Engineer: The target is a HutD family protein from Aquabacterium: MITHVVALPKGLTQLSLAALPRERWRNGKGWTRPVAQGGPAGAPSWRVSLAEITEAAPFSAFPGMDRTTVLVDGGPVSLVAPHQQWALSERGDRAHYGGELSLHNTAPERDTLFWNVMTARGRVSASVHLLHGALALPEQGHSLVWVLRGGYTLAGQPLPGLIHLGPQEGLHWRGGQHKLMLRATEPDSLLLHTLLTE

The starting design is an 86-residue minibinder: DDDDRRRRRRARRRAARDRDGGMSTAESIKQVLFQLEVKGDMAEGLLEMLEETDDPKAKKKIRKDLATLDEMIEDETDDLRDLLRQ

A model of the two together, with the target as the first chain:
């Protein structure tokens, strides 16, 4: 007898901090958890990752890429470059800059988690938004969702049931015909939506 | 009670929409109608699964999901009425 378990849509992947493997930085001063990437193998046109920072550290340069760095937990912390700096103190505070930029983070007051988005300039666009209420996942592009606070429920067809996302959980939706909706379940819910389009 | 919880949820959703910004009233109405359509379709699928499964744990989960959908549909109906009455 065949089971009647409905699988998740092919383009949908659930994410959690606990399940994402950690990679040590070459300089030993932080950790990265790859979340998702796209484009040619070996030369991705976009990449999203979580970085764990406990001390001041320089950022690697990535010529030809645009970057957005978002504070998702911890801080306060600053990103410092020769002619500009960003003070990141609240969840969702962010910096957008060219990957050529030479910068470092200051020592954070608490263990800190950054959401990093890198896109090949002129080939991939990223939008990064904070939302409190609801999100209809776009049919086009890649949607990466990360819950910063509270909770969200994902509904849609053909889901096997409602899916709940709490803090440090998320999803990757690769786009498609399926209609998928997120809705806040708690008063102070906050999510981060990264949309990558070519 | 249930009425107070519903009223508080309604107020929270209005506040969240205000904080999120970026949509006209017309766009908000379209979004709510779309949400209702999606949840109705999901509820139909879950009711079919409920009839087809014999596993008590699976039945319990489906019924809990249906109850949650029922509450969401109620909330979205409230939102639609608020938007139409502006």
């Amino acid at each position: 007898m065949i089971t009647h378990v409905v699988a998740l849509p092919k383009g949908l992947t659930q994410l959690s901090l606990a399940a994402l493997p950690r990679e040590r930085w070459r300089n030993g001063k932080g950790w990265t958890r790859p979340v998702a990437q796209g484009g040619p193998a070996g030369a991705p046109s976009w990449r999203v990752s979580l970085a764990e920072i406990t001390e001041a550290a320089p950022f690697s340069a990535f010529p030809g890429m645009d970057r957005t760095t978002v504070l998702v937990d911890g801080g306060p912390v600053s990103l410092v470059a020769p002619h500009q700096q960003w003070a990141l103190s609240e969840r969702g505070d962010r910096a957008h800059y060219g990957g050529e930029l030479s910068l470092h983070n200051t020592a954070p007051e608490r263990d800190t988690l950054f959401w990093n988005v890198m896109t090949a300039r002129g080939r991939v666009s990223a939008s990064v938004h904070l939302l409190h209420g609801a999100l209809a996942l776009p049919e086009q592009g890649h949607s990466l969702v990360w819950v910063l606070r509270g909770g969200y429920t994902l509904a849609g067809q053909p889901l096997p049931g409602l899916i709940h996302l709490g803090p440090q959980e998320g999803l990757h939706w690769r786009g498609g015909q399926h209609k998928l909706m997120l809705r806040a379940t708690e008063p102070d819910s906050l999510l981060l939506h990264t949309l990558l389009t070519e | 009670d249930d009425d107070d919880r519903r009223r508080r949820r309604r107020a929270r959703r209005r506040a969240a929409r205000d904080r999120d910004g970026g949509m006209s009233t017309a766009e908000s109405i379209k979004q709510v109608l779309f949400q209702l359509e999606v949840k109705g379709d999901m509820a139909e699928g879950l009711l079919e699964m409920l009839e087809e499964t014999d596993d008590p744990k699976a039945k319990k989960k489906i019924r809990k999901d249906l109850a949650t959908l029922d509450e969401m549909i109620e909330d979205e109906t409230d939102d639609l009425r608020d938007l139409l009455r502006q």

Where do they meet?

Analyst: On the target's strands and loops. Binder helix 1 lies by the target's His132 and Pro187, helix 2 crosses its Lys179, Met181 and the stretch from Ala155 to Leu162, and helix 3 meets its Leu162 and Arg183. All structures and binding effects here are computed, not measured.

Engineer: Each round mutates the binder and is compared with the best design so far. Judge glutamine 31 to histidine: does binding drop?

Analyst: Yes, predicted binding drops sharply. Gln31 only grazes the target's Ala136, and the variant cannot be placed reliably, so contacts don't explain the loss.

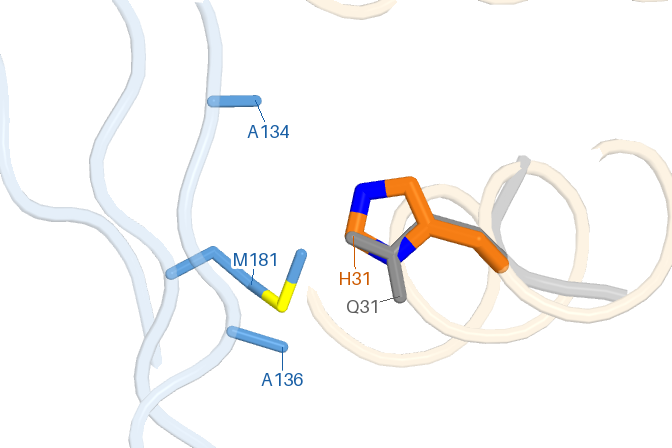
Glutamine 31 to histidine, overlaid on the earlier pose near target Ala134, Ala136 and Met181, with old side chains gray, new ones orange and target residues blue. Here and below, any dashes link polar atoms that lie close in one sampled model; the discussion ignores those that don't recur across predictions.

Engineer: Would methionine 42 to valine, glutamate 52 to aspartate and aspartate 75 to glutamine bind less well?

Analyst: Yes, far less well in the prediction, with no dependable pose. Met42 rests against the target's Ala155, Gly156, Gly161 and Leu162, Asp75 forms a salt bridge with its Arg183, and Glu52 skims its His4. Lost reach or lost charge could be responsible.

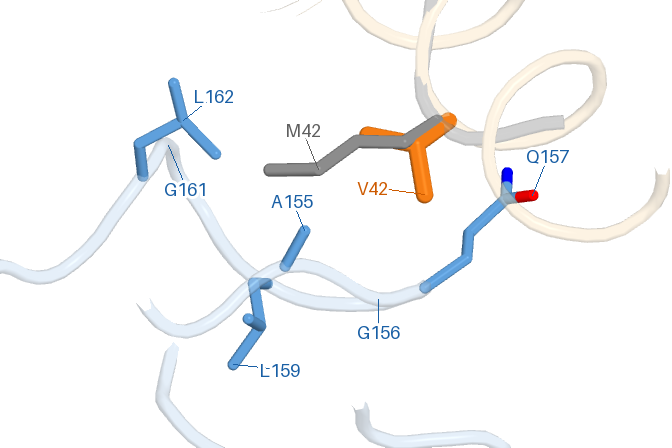
Methionine 42 to valine, overlaid on the earlier pose near target Ala155, Gly156, Gly161 and Leu162.

Engineer: Is the binder improved by valine 32 to threonine with phenylalanine 34 to methionine?

Analyst: It appears so: predicted binding improves, and both carry forward. Position 32 makes no lasting contact either way, while Met34 meets the target's Lys179 and Met181 as Phe34 does. Flexible methionine may fit more easily, and binder Arg9 no longer sits near the like-charged target Arg183.

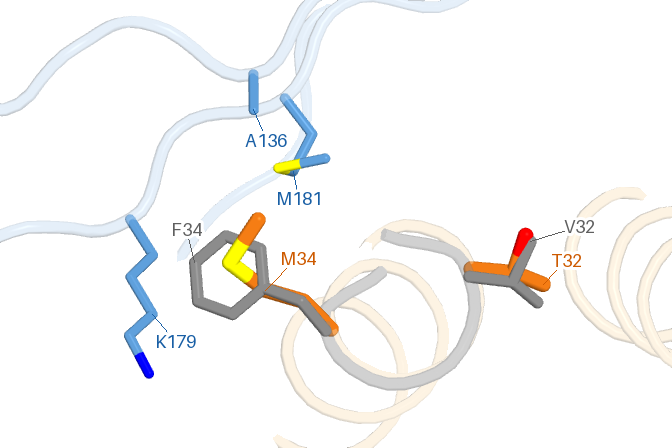
Phenylalanine 34 to methionine and valine 32 to threonine, with target Ala136, Lys179 and Met181.

Engineer: Does arginine 12 to aspartate reduce the binder's hold?

Analyst: No, the modelled hold becomes firmer, and Asp12 stays. Both residues touch the target's Pro187. Contacts don't explain the gain, though less positive charge on this arginine-rich helix may suit the neighborhood of target Arg183.

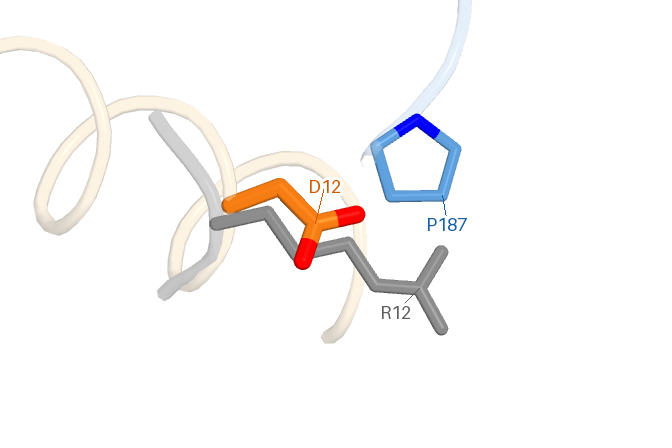
Arginine 12 to aspartate beside target Pro187.

Engineer: How would aspartate 54 to tyrosine change the interaction?

Analyst: It likely wouldn't, according to the prediction. Neither residue engages the target steadily from this binder loop, and Asp54 remains.

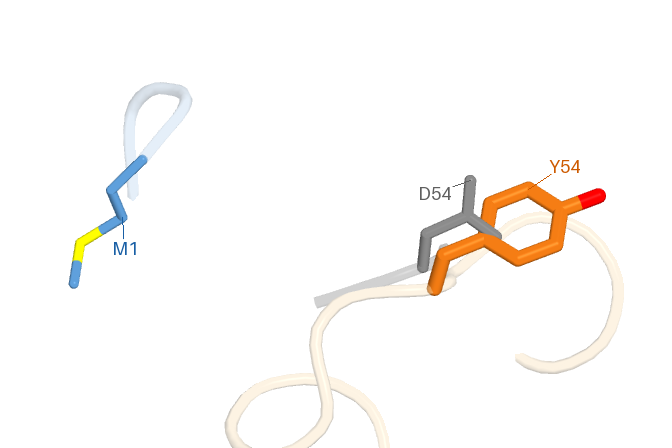
Aspartate 54 to tyrosine, shown with target Met1.

Engineer: Judge glutamine 35 to tryptophan with proline 56 to valine: does binding drop?

Analyst: No, predicted binding holds steady, and neither is adopted. Gln35 touches the target's Met181, and tryptophan extends to its Ala136, Lys179 and Leu180. Position 56 stays clear. Losses may offset the wider coverage: binder Met34 leaves target Met181, and binder Asp79 takes over from Asp75 in the salt bridge to target Arg183.

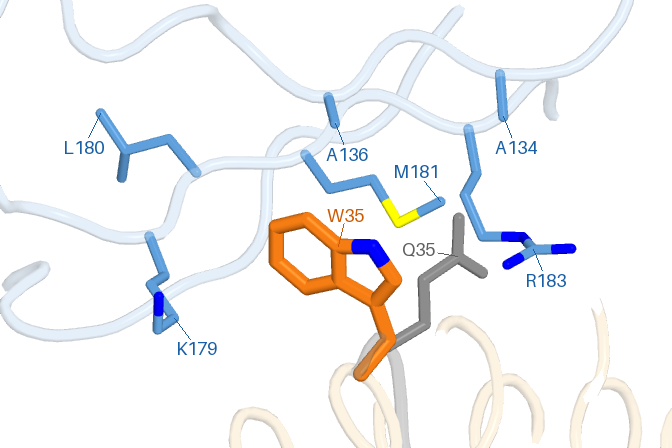
Glutamine 35 to tryptophan near target Ala136, Lys179, Leu180 and Met181.

Engineer: Would methionine 34 to phenylalanine bind less well than the best design so far?

Analyst: Yes, much less well as modelled, and its placement is uncertain. Met34 lies against the target's Lys179 and Met181. With these neighbors, a rigid ring may be harder to accommodate.

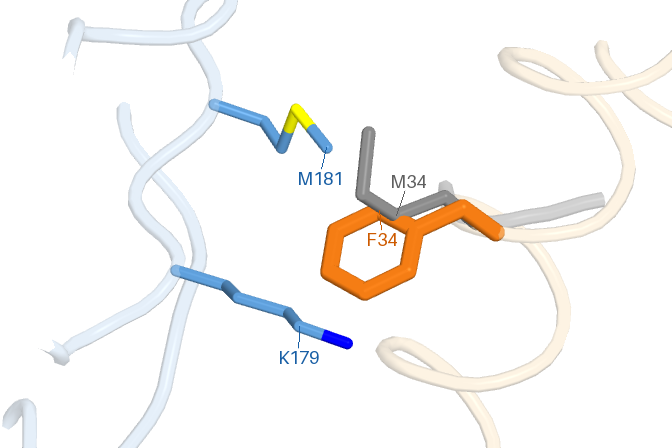
Methionine 34 to phenylalanine, overlaid on the earlier pose near target Lys179 and Met181.

Engineer: Is the binder improved by aspartate 20 to tyrosine with methionine 42 to threonine?

Analyst: It appears not; predicted binding is about level, so neither stays. Tyr20 touches the target's His132 but loses aspartate's hydrogen bonds there and to its Gly133. Thr42 gives up the target's Leu159, Gly161 and Leu162 but hydrogen-bonds to its Gly156 backbone. That bond, and another from binder Gln35 to the target's Leu182 backbone, may compensate.

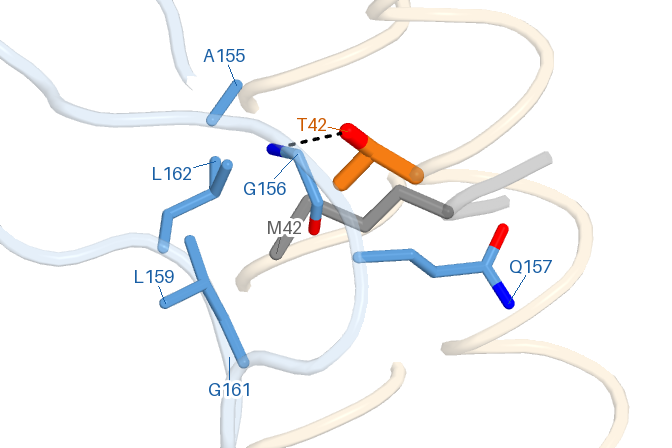
Methionine 42 to threonine near target Ala155, Gly156, Leu159 and Leu162.

Engineer: Do methionine 34 to phenylalanine, glutamine 35 to leucine and lysine 39 to glutamate reduce the hold?

Analyst: No, the computed hold becomes firmer, and all three carry forward. Phe34 keeps the target's Lys179 and trades its Met181 for Ala136. Leu35 replaces a polar side chain against that nonpolar methionine, which Glu39 also reaches, whereas Lys39 merely brushes target Ala155. Glutamate may also suit the target's nearby positive charges. Since Phe34 alone fares badly, its effect evidently depends on one or both companions.

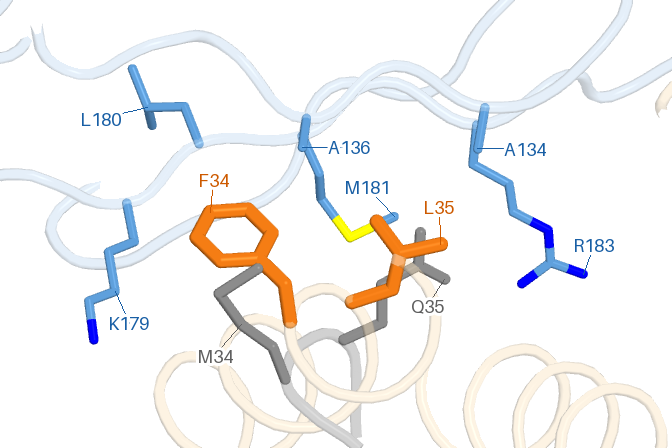
Methionine 34 to phenylalanine and glutamine 35 to leucine near target Ala136, Lys179 and Met181.

Engineer: How would arginine 19 to serine, glutamine 31 to leucine and leucine 35 to phenylalanine change the interaction?

Analyst: The prediction shows little change, and none is kept. Phe35 adds the target's Ala134, Leu135 and Ala136 to its Met181 contact. Ser19 still touches target His132 but loses the hydrogen bond to the target's Pro187 backbone, and position 31 stays marginal. Gains and losses may cancel.

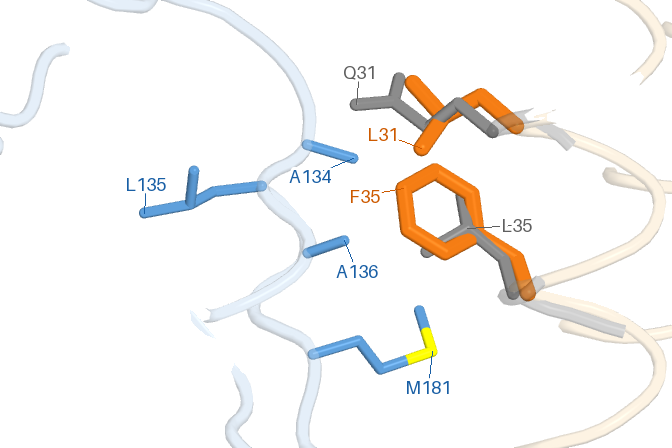
Leucine 35 to phenylalanine and glutamine 31 to leucine near target Ala134, Leu135, Ala136 and Met181.

Engineer: Judge arginine 19 to lysine, aspartate 20 to phenylalanine and aspartate 65 to asparagine: does binding drop?

Analyst: Yes, predicted binding drops. Lys19 lets go of the target's His132 and Pro187, and Phe20 cannot make aspartate's hydrogen bonds to its His132 and Gly133. Asn65 preserves the bond to the target's Leu162 backbone, so helix 1 is the likelier cause, though nothing isolates it.

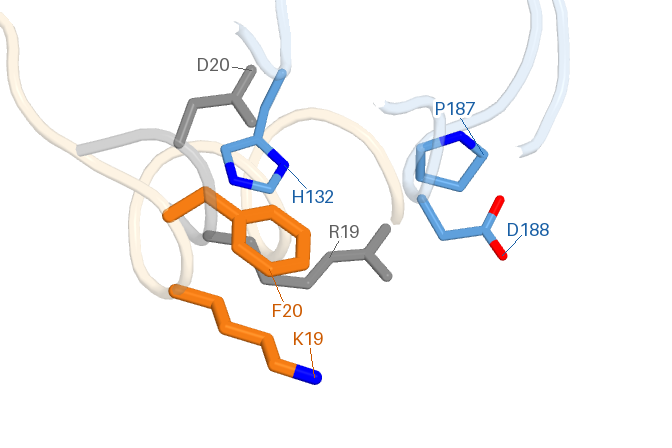
Aspartate 20 to phenylalanine and arginine 19 to lysine, with the old binder overlaid on the new pose near target His132, Pro187 and Asp188.

Engineer: Would aspartate 65 to leucine bind less well?

Analyst: Yes, it is expected to. Leucine touches the target's Gly161 and Leu162 but cannot replace aspartate's hydrogen bond to the Leu162 backbone, and binder Leu69 loses contact there too. This exposed backbone seems to favor a polar partner.

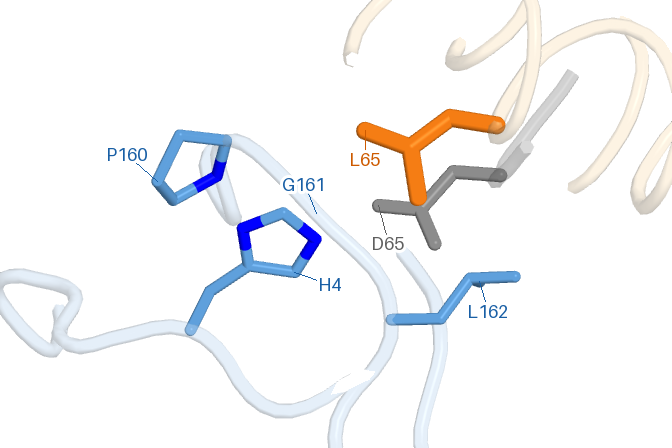
Aspartate 65 to leucine near target Pro160, Gly161 and Leu162.

Engineer: Is the binder improved by lysine 61 to isoleucine with glutamate 76 to aspartate?

Analyst: It appears not; predicted binding hardly moves, and neither stays. Ile61 loses only a glancing touch on the target's Leu162, while Asp76 retains glutamate's salt bridge to its Arg183.

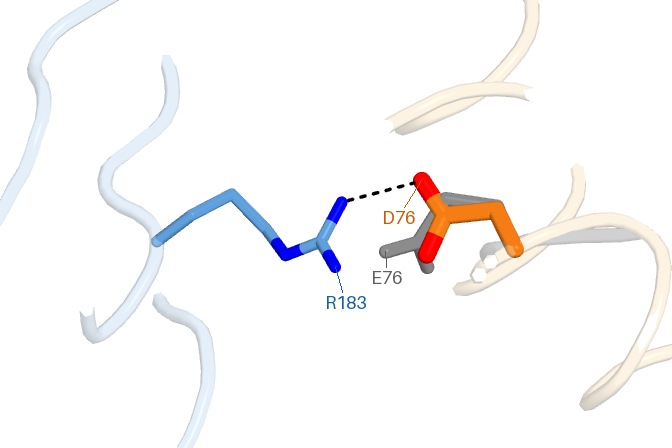
Glutamate 76 to aspartate beside target Arg183.

Engineer: Does glutamate 76 to aspartate alone reduce the hold?

Analyst: No, the modelled hold is essentially unaffected. Either acid reaches the target's Arg183, suggesting that this small difference in length matters little. Glu76 remains.

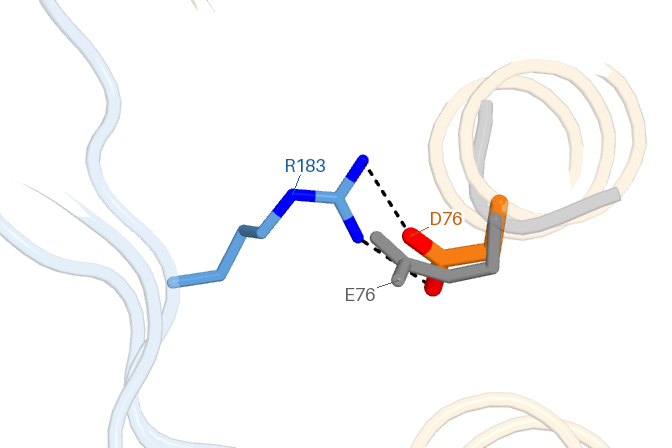
Glutamate 76 to aspartate, shown with target Arg183.

Engineer: How would arginine 19 to tyrosine with methionine 42 to threonine change the interaction?

Analyst: It would weaken it, by prediction. Tyr19 touches the target's Leu130 and His132 but loses the bond to its Pro187, and binder Asp20 loses its side-chain bond to His132. Thr42 again trades broad contact for a hydrogen bond to target Gly156. Threonine is tolerated in the earlier pairing, so it cannot simply take the blame.

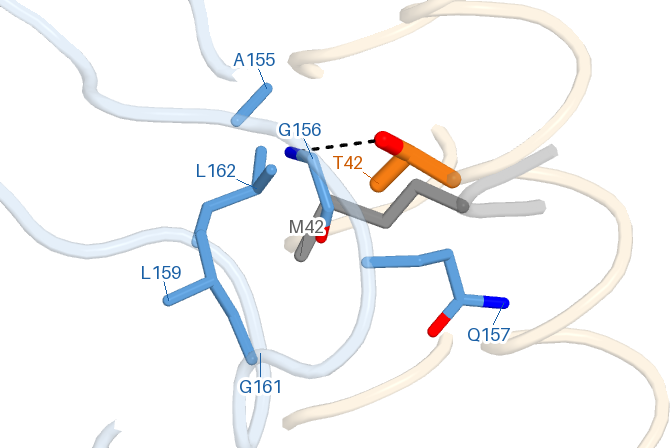
Methionine 42 to threonine near target Gly156, Leu159, Gly161 and Leu162.

Engineer: Judge leucine 35 to tryptophan with threonine 53 to arginine: does binding drop?

Analyst: Yes, computed binding drops. Trp35 keeps the target's Met181 and adds its Ala134, but binder Glu37 loses target Lys179. Arg53, in a loop position previously out of contact, skims target Val6. The bulky ring may shift helix 2, though it is tolerated earlier and either mutation could be responsible.

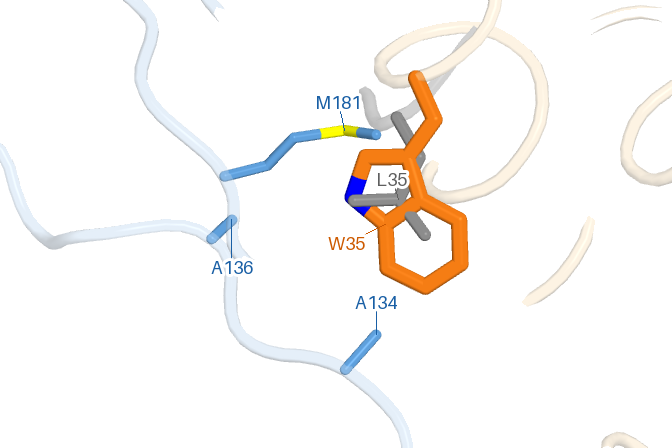
Leucine 35 to tryptophan near target Ala134, Ala136 and Met181.

Engineer: Would methionine 42 to arginine with aspartate 65 to tryptophan bind less well?

Analyst: Yes, far less well in the prediction, with no trustworthy pose. Arginine would put charge where Met42 meets the target's nonpolar Leu159 and Leu162, and tryptophan would put bulk where Asp65 bonds to the target's backbone. Either could disrupt that patch.

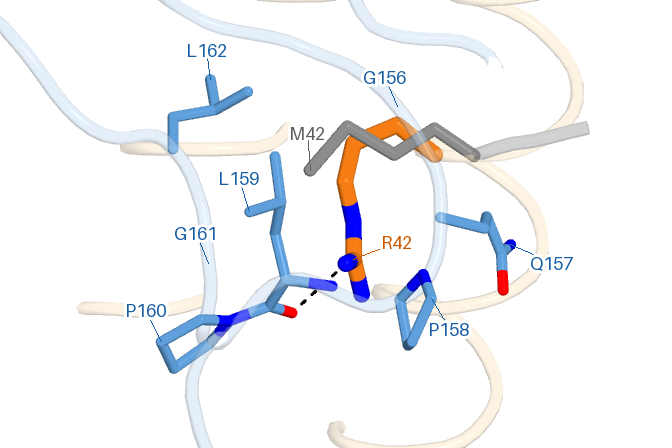
Methionine 42 to arginine near target Gly156, Leu159, Gly161 and Leu162.

Engineer: Which design is best overall?

Analyst: The one carrying arginine 12 to aspartate, valine 32 to threonine, glutamine 35 to leucine and lysine 39 to glutamate, with Phe34 restored. It is predicted to bind far better than the start, with a confidently modelled interface: DDDDRRRRRRADRRAARDRDGGMSTAESIKQTLFLLEVEGDMAEGLLEMLEETDDPKAKKKIRKDLATLDEMIEDETDDLRDLLRQ

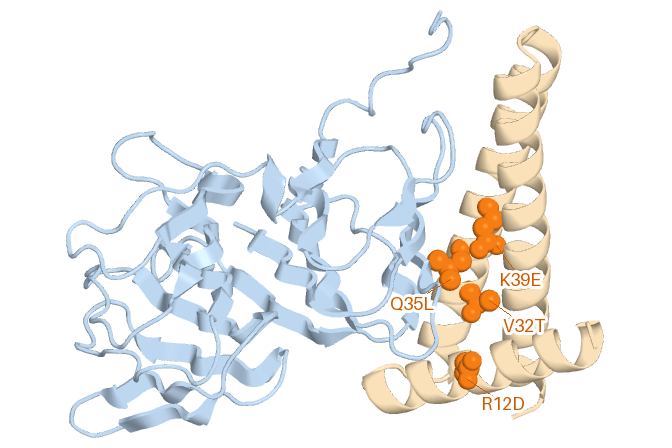
The final complex, with the target pale blue, the binder pale orange and side chains that differ from the start as orange spheres.

Engineer: What does this target want from a binder?

Analyst: The predictions favor a nonpolar center on helix 2: binder Phe34, alongside Leu35 and Glu39, with Val38, covering the target's Ala136, Lys179 and Met181, and Met42 spanning the stretch from its Ala155 to Leu162. Around that they favor polar partners. Binder Arg19 and Asp20 hydrogen-bond near target Pro187 and His132, and binder Asp65 bonds to the target's Leu162 backbone. Binder Glu37 pairs with target Lys179, and binder Asp75 and either acid at 76 pair with target Arg183. At position 12, aspartate is preferred to arginine.

They argue against histidine at binder position 31, leucine at 65 and Phe34 with the original Gln35 and Lys39 in place of Met34. Less certainly, since these come in combinations, they discourage valine or arginine at 42, removing the acid at 75 and replacing Arg19 or Asp20. Larger rings at 35 add contact without any predicted gain in the variants tried.